A binder to this site on large ribosomal subunit protein bL21 from Granulibacter bethesdensis faced a mixed surface: β-strands on which aliphatic side chains lay among lysine and arginine, bordered by loops bearing both charges. It had to cover the nonpolar groups while accommodating the charges and backbone beside them. The structures and binding outcomes described here were predicted, with no affinity measurements behind them.

Target sequence: MFAVIRTGGKQYRVTPNAVLKVEKLEAEPGSTITFTDVLAVGGEGNLTIGAPVVAGASVTATVIAQDRLDKIVVFKKRRRQNSRRKNGHRQHVTVLRVGDIVAA

Starting nanobody (VHH): QVQLVEYGGGSVQAGGYLRLSCVASGSDDSIFYGGWYRQAPGKERELVASIYGGGYTDYADSVKGRFTISRDNAKNTVYLQMNSLKPEDTAVYYCAALFHDDMGEQYWGQGTQVTVSS

Co-folded model of the target and the binder:
Amino acid sequence: MFAVIRTGGKQYRVTPNAVLKVEKLEAEPGSTITFTDVLAVGGEGNLTIGAPVVAGASVTATVIAQDRLDKIVVFKKRRRQNSRRKNGHRQHVTVLRVGDIVAA
Amino acid sequence: QVQLVEYGGGSVQAGGYLRLSCVASGSDDSIFYGGWYRQAPGKERELVASIYGGGYTDYADSVKGRFTISRDNAKNTVYLQMNSLKPEDTAVYYCAALFHDDMGEQYWGQGTQVTVSS
Repeated sequence: MFAVIRTGGKQYRVTPNAVLKVEKLEAEPGSTITFTDVLAVGGEGNLTIGAPVVAGASVTATVIAQDRLDKIVVFKKRRRQNSRRKNGHRQHVTVLRVGDIVAA
Repeated sequence: QVQLVEYGGGSVQAGGYLRLSCVASGSDDSIFYGGWYRQAPGKERELVASIYGGGYTDYADSVKGRFTISRDNAKNTVYLQMNSLKPEDTAVYYCAALFHDDMGEQYWGQGTQVTVSS
């Protein structure tokens, strides 16, 4: 079973028990978050697509950590000899473990 | 494009040991979270071990004291040392990883068979 959730302006495909990194959410490590902005739920040949959300569906997740991406994702294969213009804006993220996916 | 490939699966007698490796390619980023999962026939896939950012590890109760997860970011590799193997450890083992600057769900490997005969 999988779901597509929307949080922080982005969409994520999630499966039970997987680790997921999303835009920062205000929650302490160890706490549980419930996502109700579920855009789709699928699995076993079934697919339910929301219009825009699947009413009654939810995804729970446990907060593993609050973290921060290093700098900007400019690296790739360019190293940086010209890294002086950094005012790097670091993106804050929340690391989650997906729990249950409840289909409506 | 990121690929995770598992190595080290195979057949072993009970009481034996195996070391699984999960090599990541297609990313210049370091591994932030690594995990091992297993799925026996007719059962749901279960979490076996995780290694988190900062070095924290977590294990299923059924493998505590017998299995050890570790990682080597210089090689983009996650390991699972499996000691004192039992027939009930027989399963397909899947690695998972999430890189430091990536967003979204962890990546999955294709799986490697581990068979423990009594």

Residues are numbered sequentially along each chain, not by an antibody scheme. In the starting model, the binder's CDR3 ran along target residues A18 to E23, hydrogen-bonding to the backbone, and also reached target R13 and D70. CDR1 packed against target V19, K21 and V95, while binder Y37, S50 and Y52 hydrogen-bonded to target R97. Each mutant was made from, and compared with, the current lead, initially this design.

## Mutant 1

G to Q at position 104, in CDR3, was predicted to be severely damaging. The glycine had formed a backbone-to-backbone hydrogen bond with target K21. No reliable complex emerged for the mutant, possibly because this close approach left little room for a side chain.

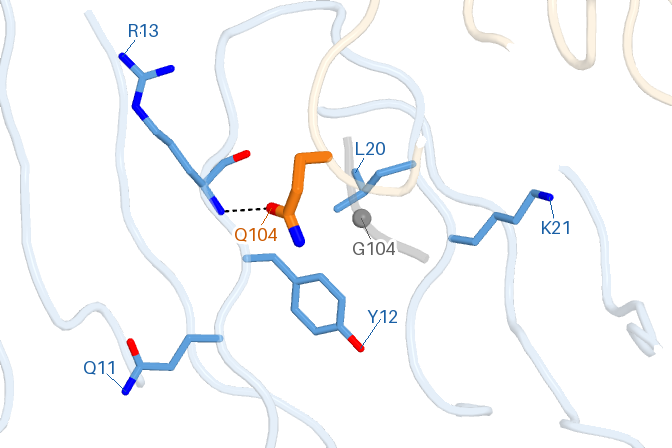
G to Q at position 104 near target Y12, R13, L20 and K21, with the old side chain gray, the new one orange and target residues blue. The close-ups each come from a single predicted structure, whose polar contacts are dashed; the text goes by what most predictions agree on, which may be fewer bonds.

## Mutant 2

Predicted affinity decreased with G to P at position 104. Proline kept a backbone bond to target K21 and packed against target Y12, but the binder shifted, and its Y37 and Y52 lost their bonds to target R97. The ring may have fitted only at the expense of contacts elsewhere.

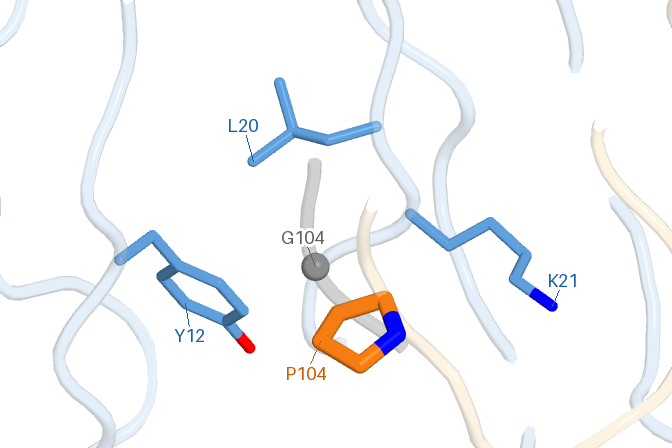
G to P at position 104, with target Y12, L20 and K21.

## Mutant 3

Three mutations, F to I at position 32, Y to R at position 52 and E to F at position 105, were together expected to reduce affinity sharply. The original residues had contacted target K21 and V95, I64 and R97, and the R13 to A18 stretch, respectively. The mutant could not be placed with confidence, and no single cause could be assigned.

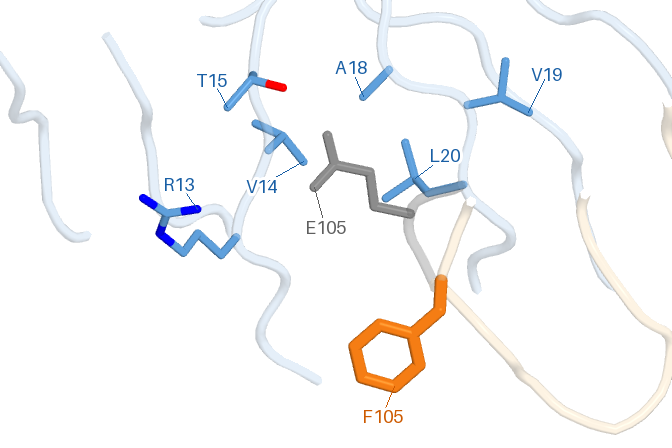
E to F at position 105, with target R13, V14, T15, A18, V19 and L20.

## Mutant 4

Y to R at position 33, in CDR1, was predicted to be very harmful. Tyrosine had rested on target V19, whereas arginine only grazed target V19, I64 and V95, a nonpolar patch presumably ill suited to a charge. The binder moved, and its Y37 lost contact with target N17 and R97.

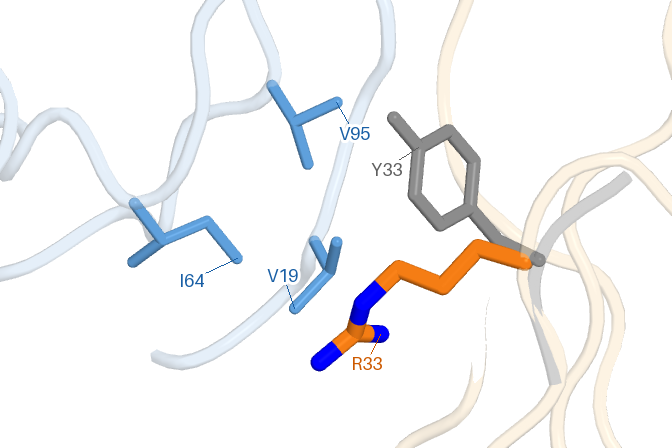
Y to R at position 33 near target V19, I64 and V95, with the old binder laid onto the new pose.

## Mutant 5

Y to Q at position 33 was expected to reduce affinity. Glutamine still touched target V19, but binder Y37, S50 and Y52 all lost their hydrogen bonds to target R97. A new salt bridge from binder D58 to that arginine apparently did not compensate.

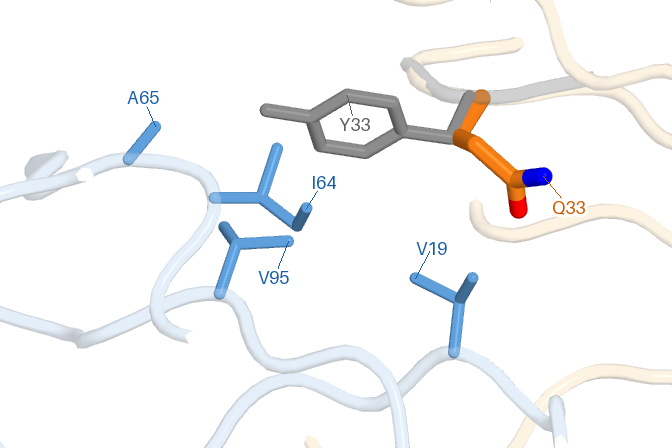
Y to Q at position 33, with target V19, I64, A65 and V95.

## Mutant 6

F to S at position 32, in CDR1, was predicted to be tolerated, with little change. Packing on target K21 and V95 gave way to a hydrogen bond with K21. The pose shifted, and binder Y52 left target R97 for A65, D67 and V95, perhaps replacing some of the ring's coverage. The lead was retained.

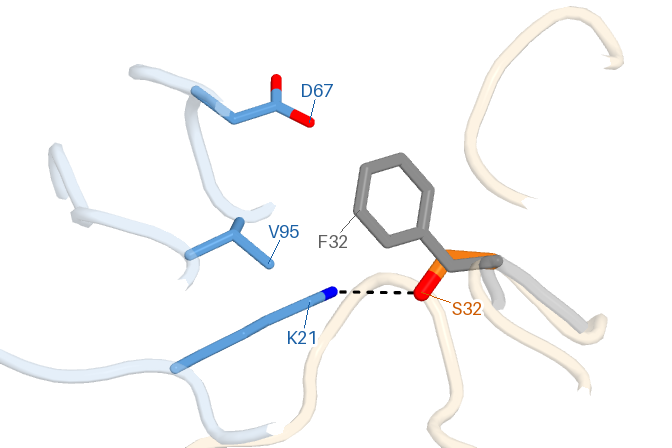
F to S at position 32, with target K21, D67 and V95.

## Mutant 7

With G to S at position 104, predicted affinity decreased steeply. No dependable pose was found, so the fate of the backbone bond to target K21 was unknown. Three replacements had now fared worse than glycine, suggesting a need for its small size or backbone freedom.

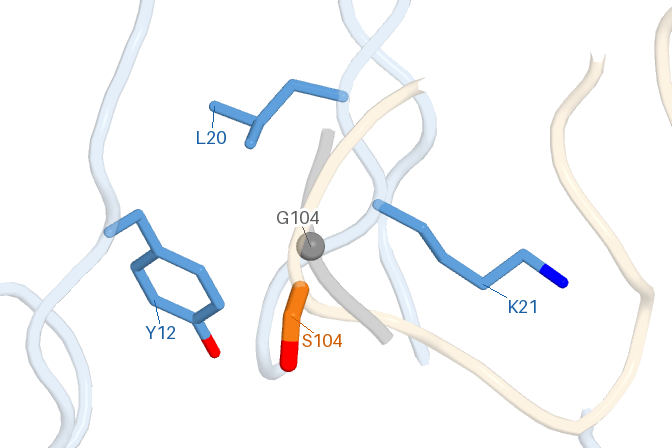
G to S at position 104 near target Y12, L20 and K21, with the mutant laid onto the earlier design's pose.

## Mutant 8

F to P at position 32 was predicted to be highly damaging. Proline scarcely reached target K21 and left V95, although binder Y52 relocated as it had with serine. Offering neither phenylalanine's packing nor serine's hydrogen bond, proline may also have strained CDR1.

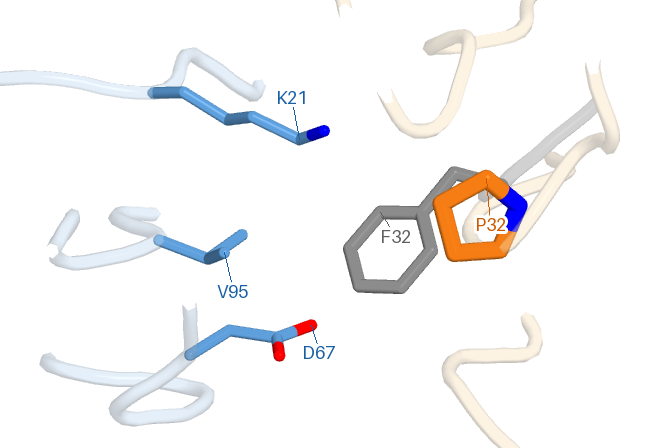
F to P at position 32, with target K21, D67 and V95.

## Mutant 9

A large decrease in predicted affinity followed Y to I at position 33. Isoleucine still packed on target V19, but binder F32 lost target V95, and binder E105 lost target R13 and V14. Hydrophobicity alone seemed insufficient here; tyrosine's shape may have helped seat the neighboring residues.

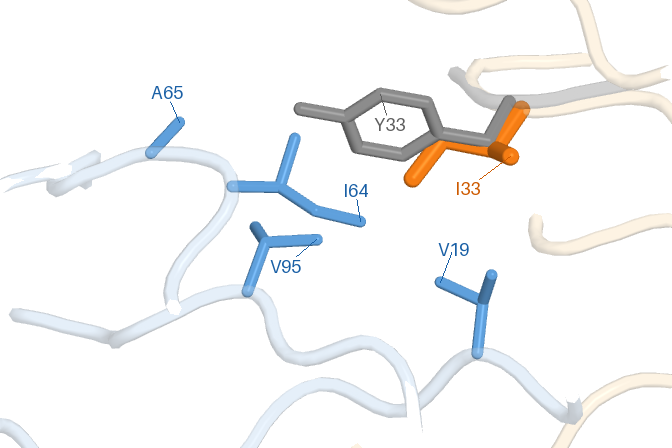
Y to I at position 33, with target V19, I64, A65 and V95.

## Mutant 10

Y to E at position 52, in CDR2, was predicted to be harmful. Tyrosine had packed on target I64 and hydrogen-bonded to target R97. Despite its complementary charge, glutamate made no lasting contact, and binder S50 also lost R97. The position appeared to need a ring's reach and surface more than an acid.

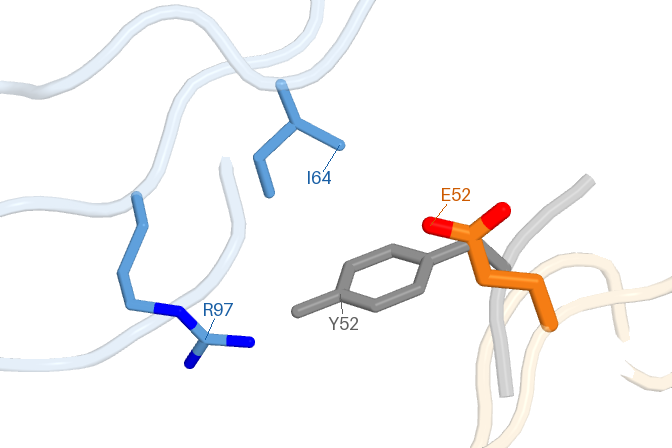
Y to E at position 52, with target I64 and R97.

## Mutant 11

Combining Y to V at position 33, Y to E at position 52 and Q to M at position 106 was expected to reduce affinity greatly. Binder Q106 had packed on target A18 and V19 and hydrogen-bonded to the V19 backbone. The model gave no trustworthy arrangement. The glutamate had already been unfavorable alone, but the other contributions could not be separated.

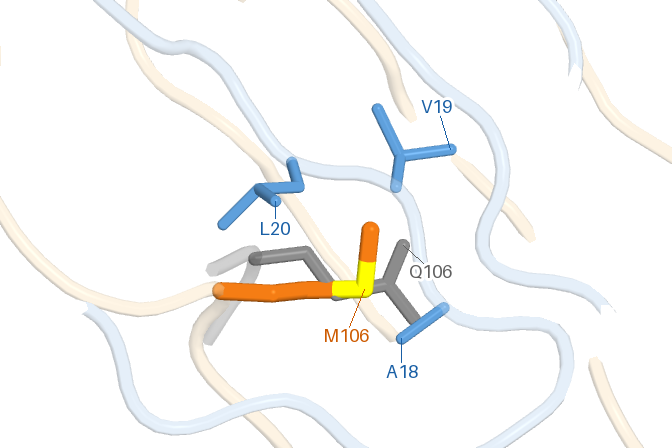
Q to M at position 106 near target A18, V19 and L20, with the mutant laid onto the earlier design's pose.

## Mutant 12

Predicted affinity decreased when F to W at position 32, Y to H at position 33 and E to L at position 105 were combined. Tryptophan kept target V95 and exchanged K21 for A65 and D67, while histidine stayed on target V19. Leucine traded glutamate's contacts for packing on target L20. Binder Y37, S50 and Y52 lost target R97, as in mutant 5, although no one mutation could be blamed.

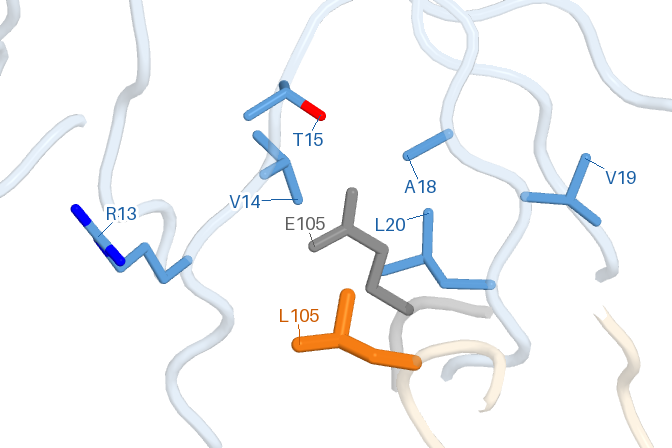
E to L at position 105, with target R13, V14, T15, A18, V19 and L20.

## Mutant 13

M to T at position 103, in CDR3, was predicted to be damaging. Methionine had spread across target K21, V22, E23 and V93. Threonine made only a backbone hydrogen bond to K21, and the shifted binder lost hydrogen bonds to target R97. The short, polar side chain probably could not fill the same space.

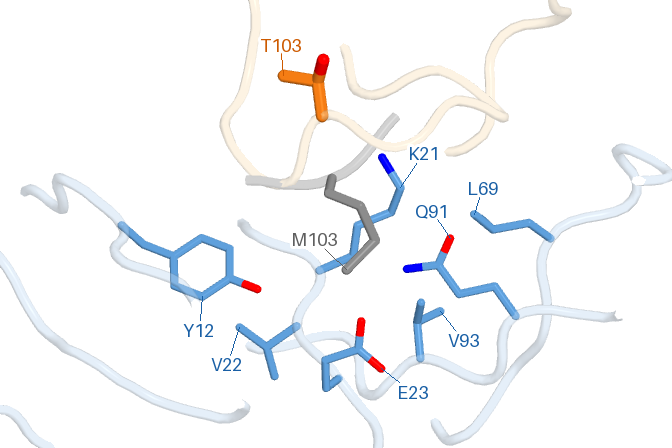
M to T at position 103, with target Y12, K21, V22, E23, L69, Q91 and V93.

## Mutant 14

S to E at position 50, D to E at position 101 and D to N at position 102 were jointly predicted to be harmless, though no better than the lead, which stayed. Binder E50 replaced a hydrogen bond to target R97 with a salt bridge, and binder N102 preserved a backbone bond to target K21. Binder E101 lost the bond to the target D70 backbone, so gains and losses may have cancelled.

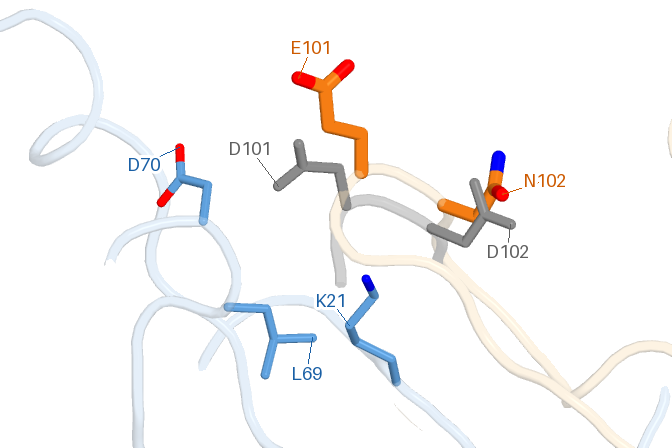
D to E at position 101 and D to N at position 102, with target K21, L69 and D70.

## Mutant 15

D to N at position 101, in CDR3, was expected to enhance affinity. Asparagine kept the hydrogen bond to the backbone of target D70 and additionally packed against that residue. Removing a negative charge beside a target carboxylate plausibly allowed the closer approach. This mutant became the current lead.

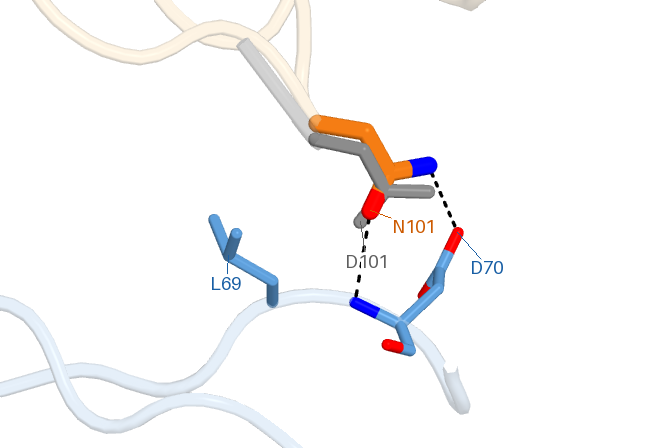
D to N at position 101, with target L69 and D70.

## Mutant 16

Y to W at position 52, D to E at position 58 and H to R at position 100 were together predicted to be advantageous. Tryptophan gave up the hydrogen bond to target R97 but extended packing from target I64 to V19 and V95. The longer acid at position 58 formed a salt bridge with R97, where aspartate had made no steady contact.

Histidine had packed on and hydrogen-bonded to target D70. Arginine formed salt bridges with target D67 and D70 and bonded to the R68 backbone, despite lying near the positive target K21 and R90. No mutation could be credited individually, and all three joined N101 in the current lead.

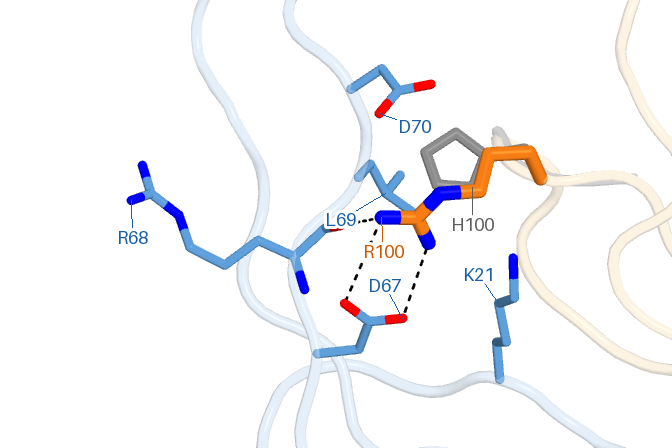
H to R at position 100, with target K21, D67, R68, L69 and D70.

## Mutant 17

L to Y at position 98, in CDR3, was predicted to be strongly harmful. Both residues packed on target K21, but binder S50 lost its bond to target R97 and binder D102 its backbone bond to K21. Crowding by the ring was possible, although the contacts did not explain so large an effect.

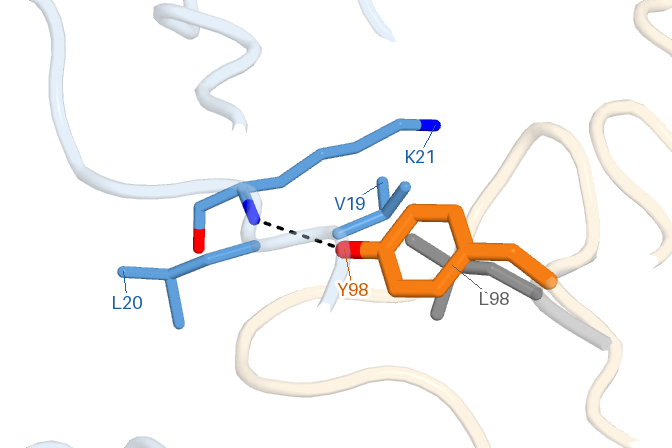
L to Y at position 98, with target V19, L20 and K21.

## Mutant 18

Predicted affinity increased with E to V at position 105, in CDR3. Glutamate's salt bridge with target R13, bonds to T15 and packing on V14 and A18 were replaced by packing on target Y12 and L20. Binder L98 also gained target V19 and L20, while binder Y33 and Y37 lost bonds to target R97. Compact nonpolar burial seemed to outweigh the polar contacts, and the mutation was kept.

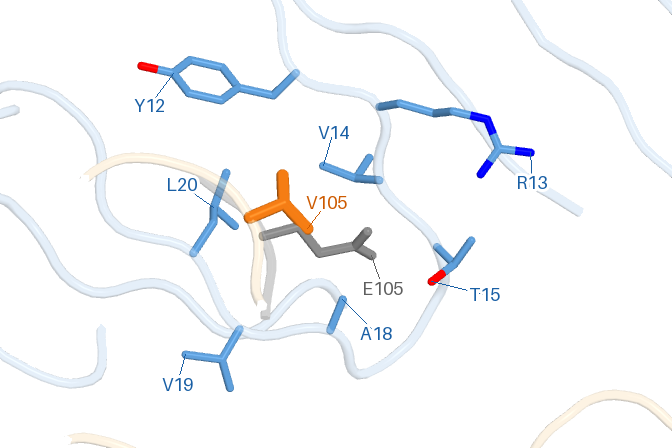
E to V at position 105, with target Y12, R13, V14, T15, A18, V19 and L20.

## The resulting design and the site's preferences

Mutant 18 was the best design overall, carrying W52, E58, R100, N101 and V105. Its interface was confidently modelled, and its predicted binding was far better than that of the starting nanobody.

Final sequence: QVQLVEYGGGSVQAGGYLRLSCVASGSDDSIFYGGWYRQAPGKERELVASIWGGGYTEYADSVKGRFTISRDNAKNTVYLQMNSLKPEDTAVYYCAALFRNDMGVQYWGQGTQVTVSS

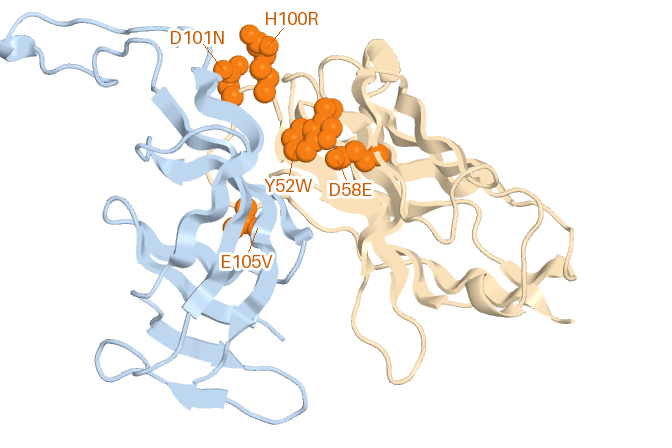
The whole final complex, with the target pale blue, the binder pale orange and side chains that differ from the start as orange spheres.

The predictions favored a CDR3 held against target V19 to K21 by backbone hydrogen bonds from binder F99, R100, G104 and Q106, with glycine preferred at position 104. Around this pairing they favored fitted nonpolar side chains: leucine at 98, long methionine at 103 reaching target V93, and compact valine at 105 against target Y12 and L20. The target patch of V19, I64 and V95 was best served by aromatics at binder positions 33 and 52, while position 32 accepted phenylalanine or serine.

At the charged edges, the predictions favored a neutral amide at binder position 101 beside target D70. Arginine at 100 facing D70 and glutamate at 58 facing target R97 were supported only in combination with tryptophan at 52. The choices predicted to be worth avoiding were replacement of glycine 104, proline at 32, arginine, glutamine or isoleucine at 33, glutamate at 52, tyrosine at 98 and threonine at 103.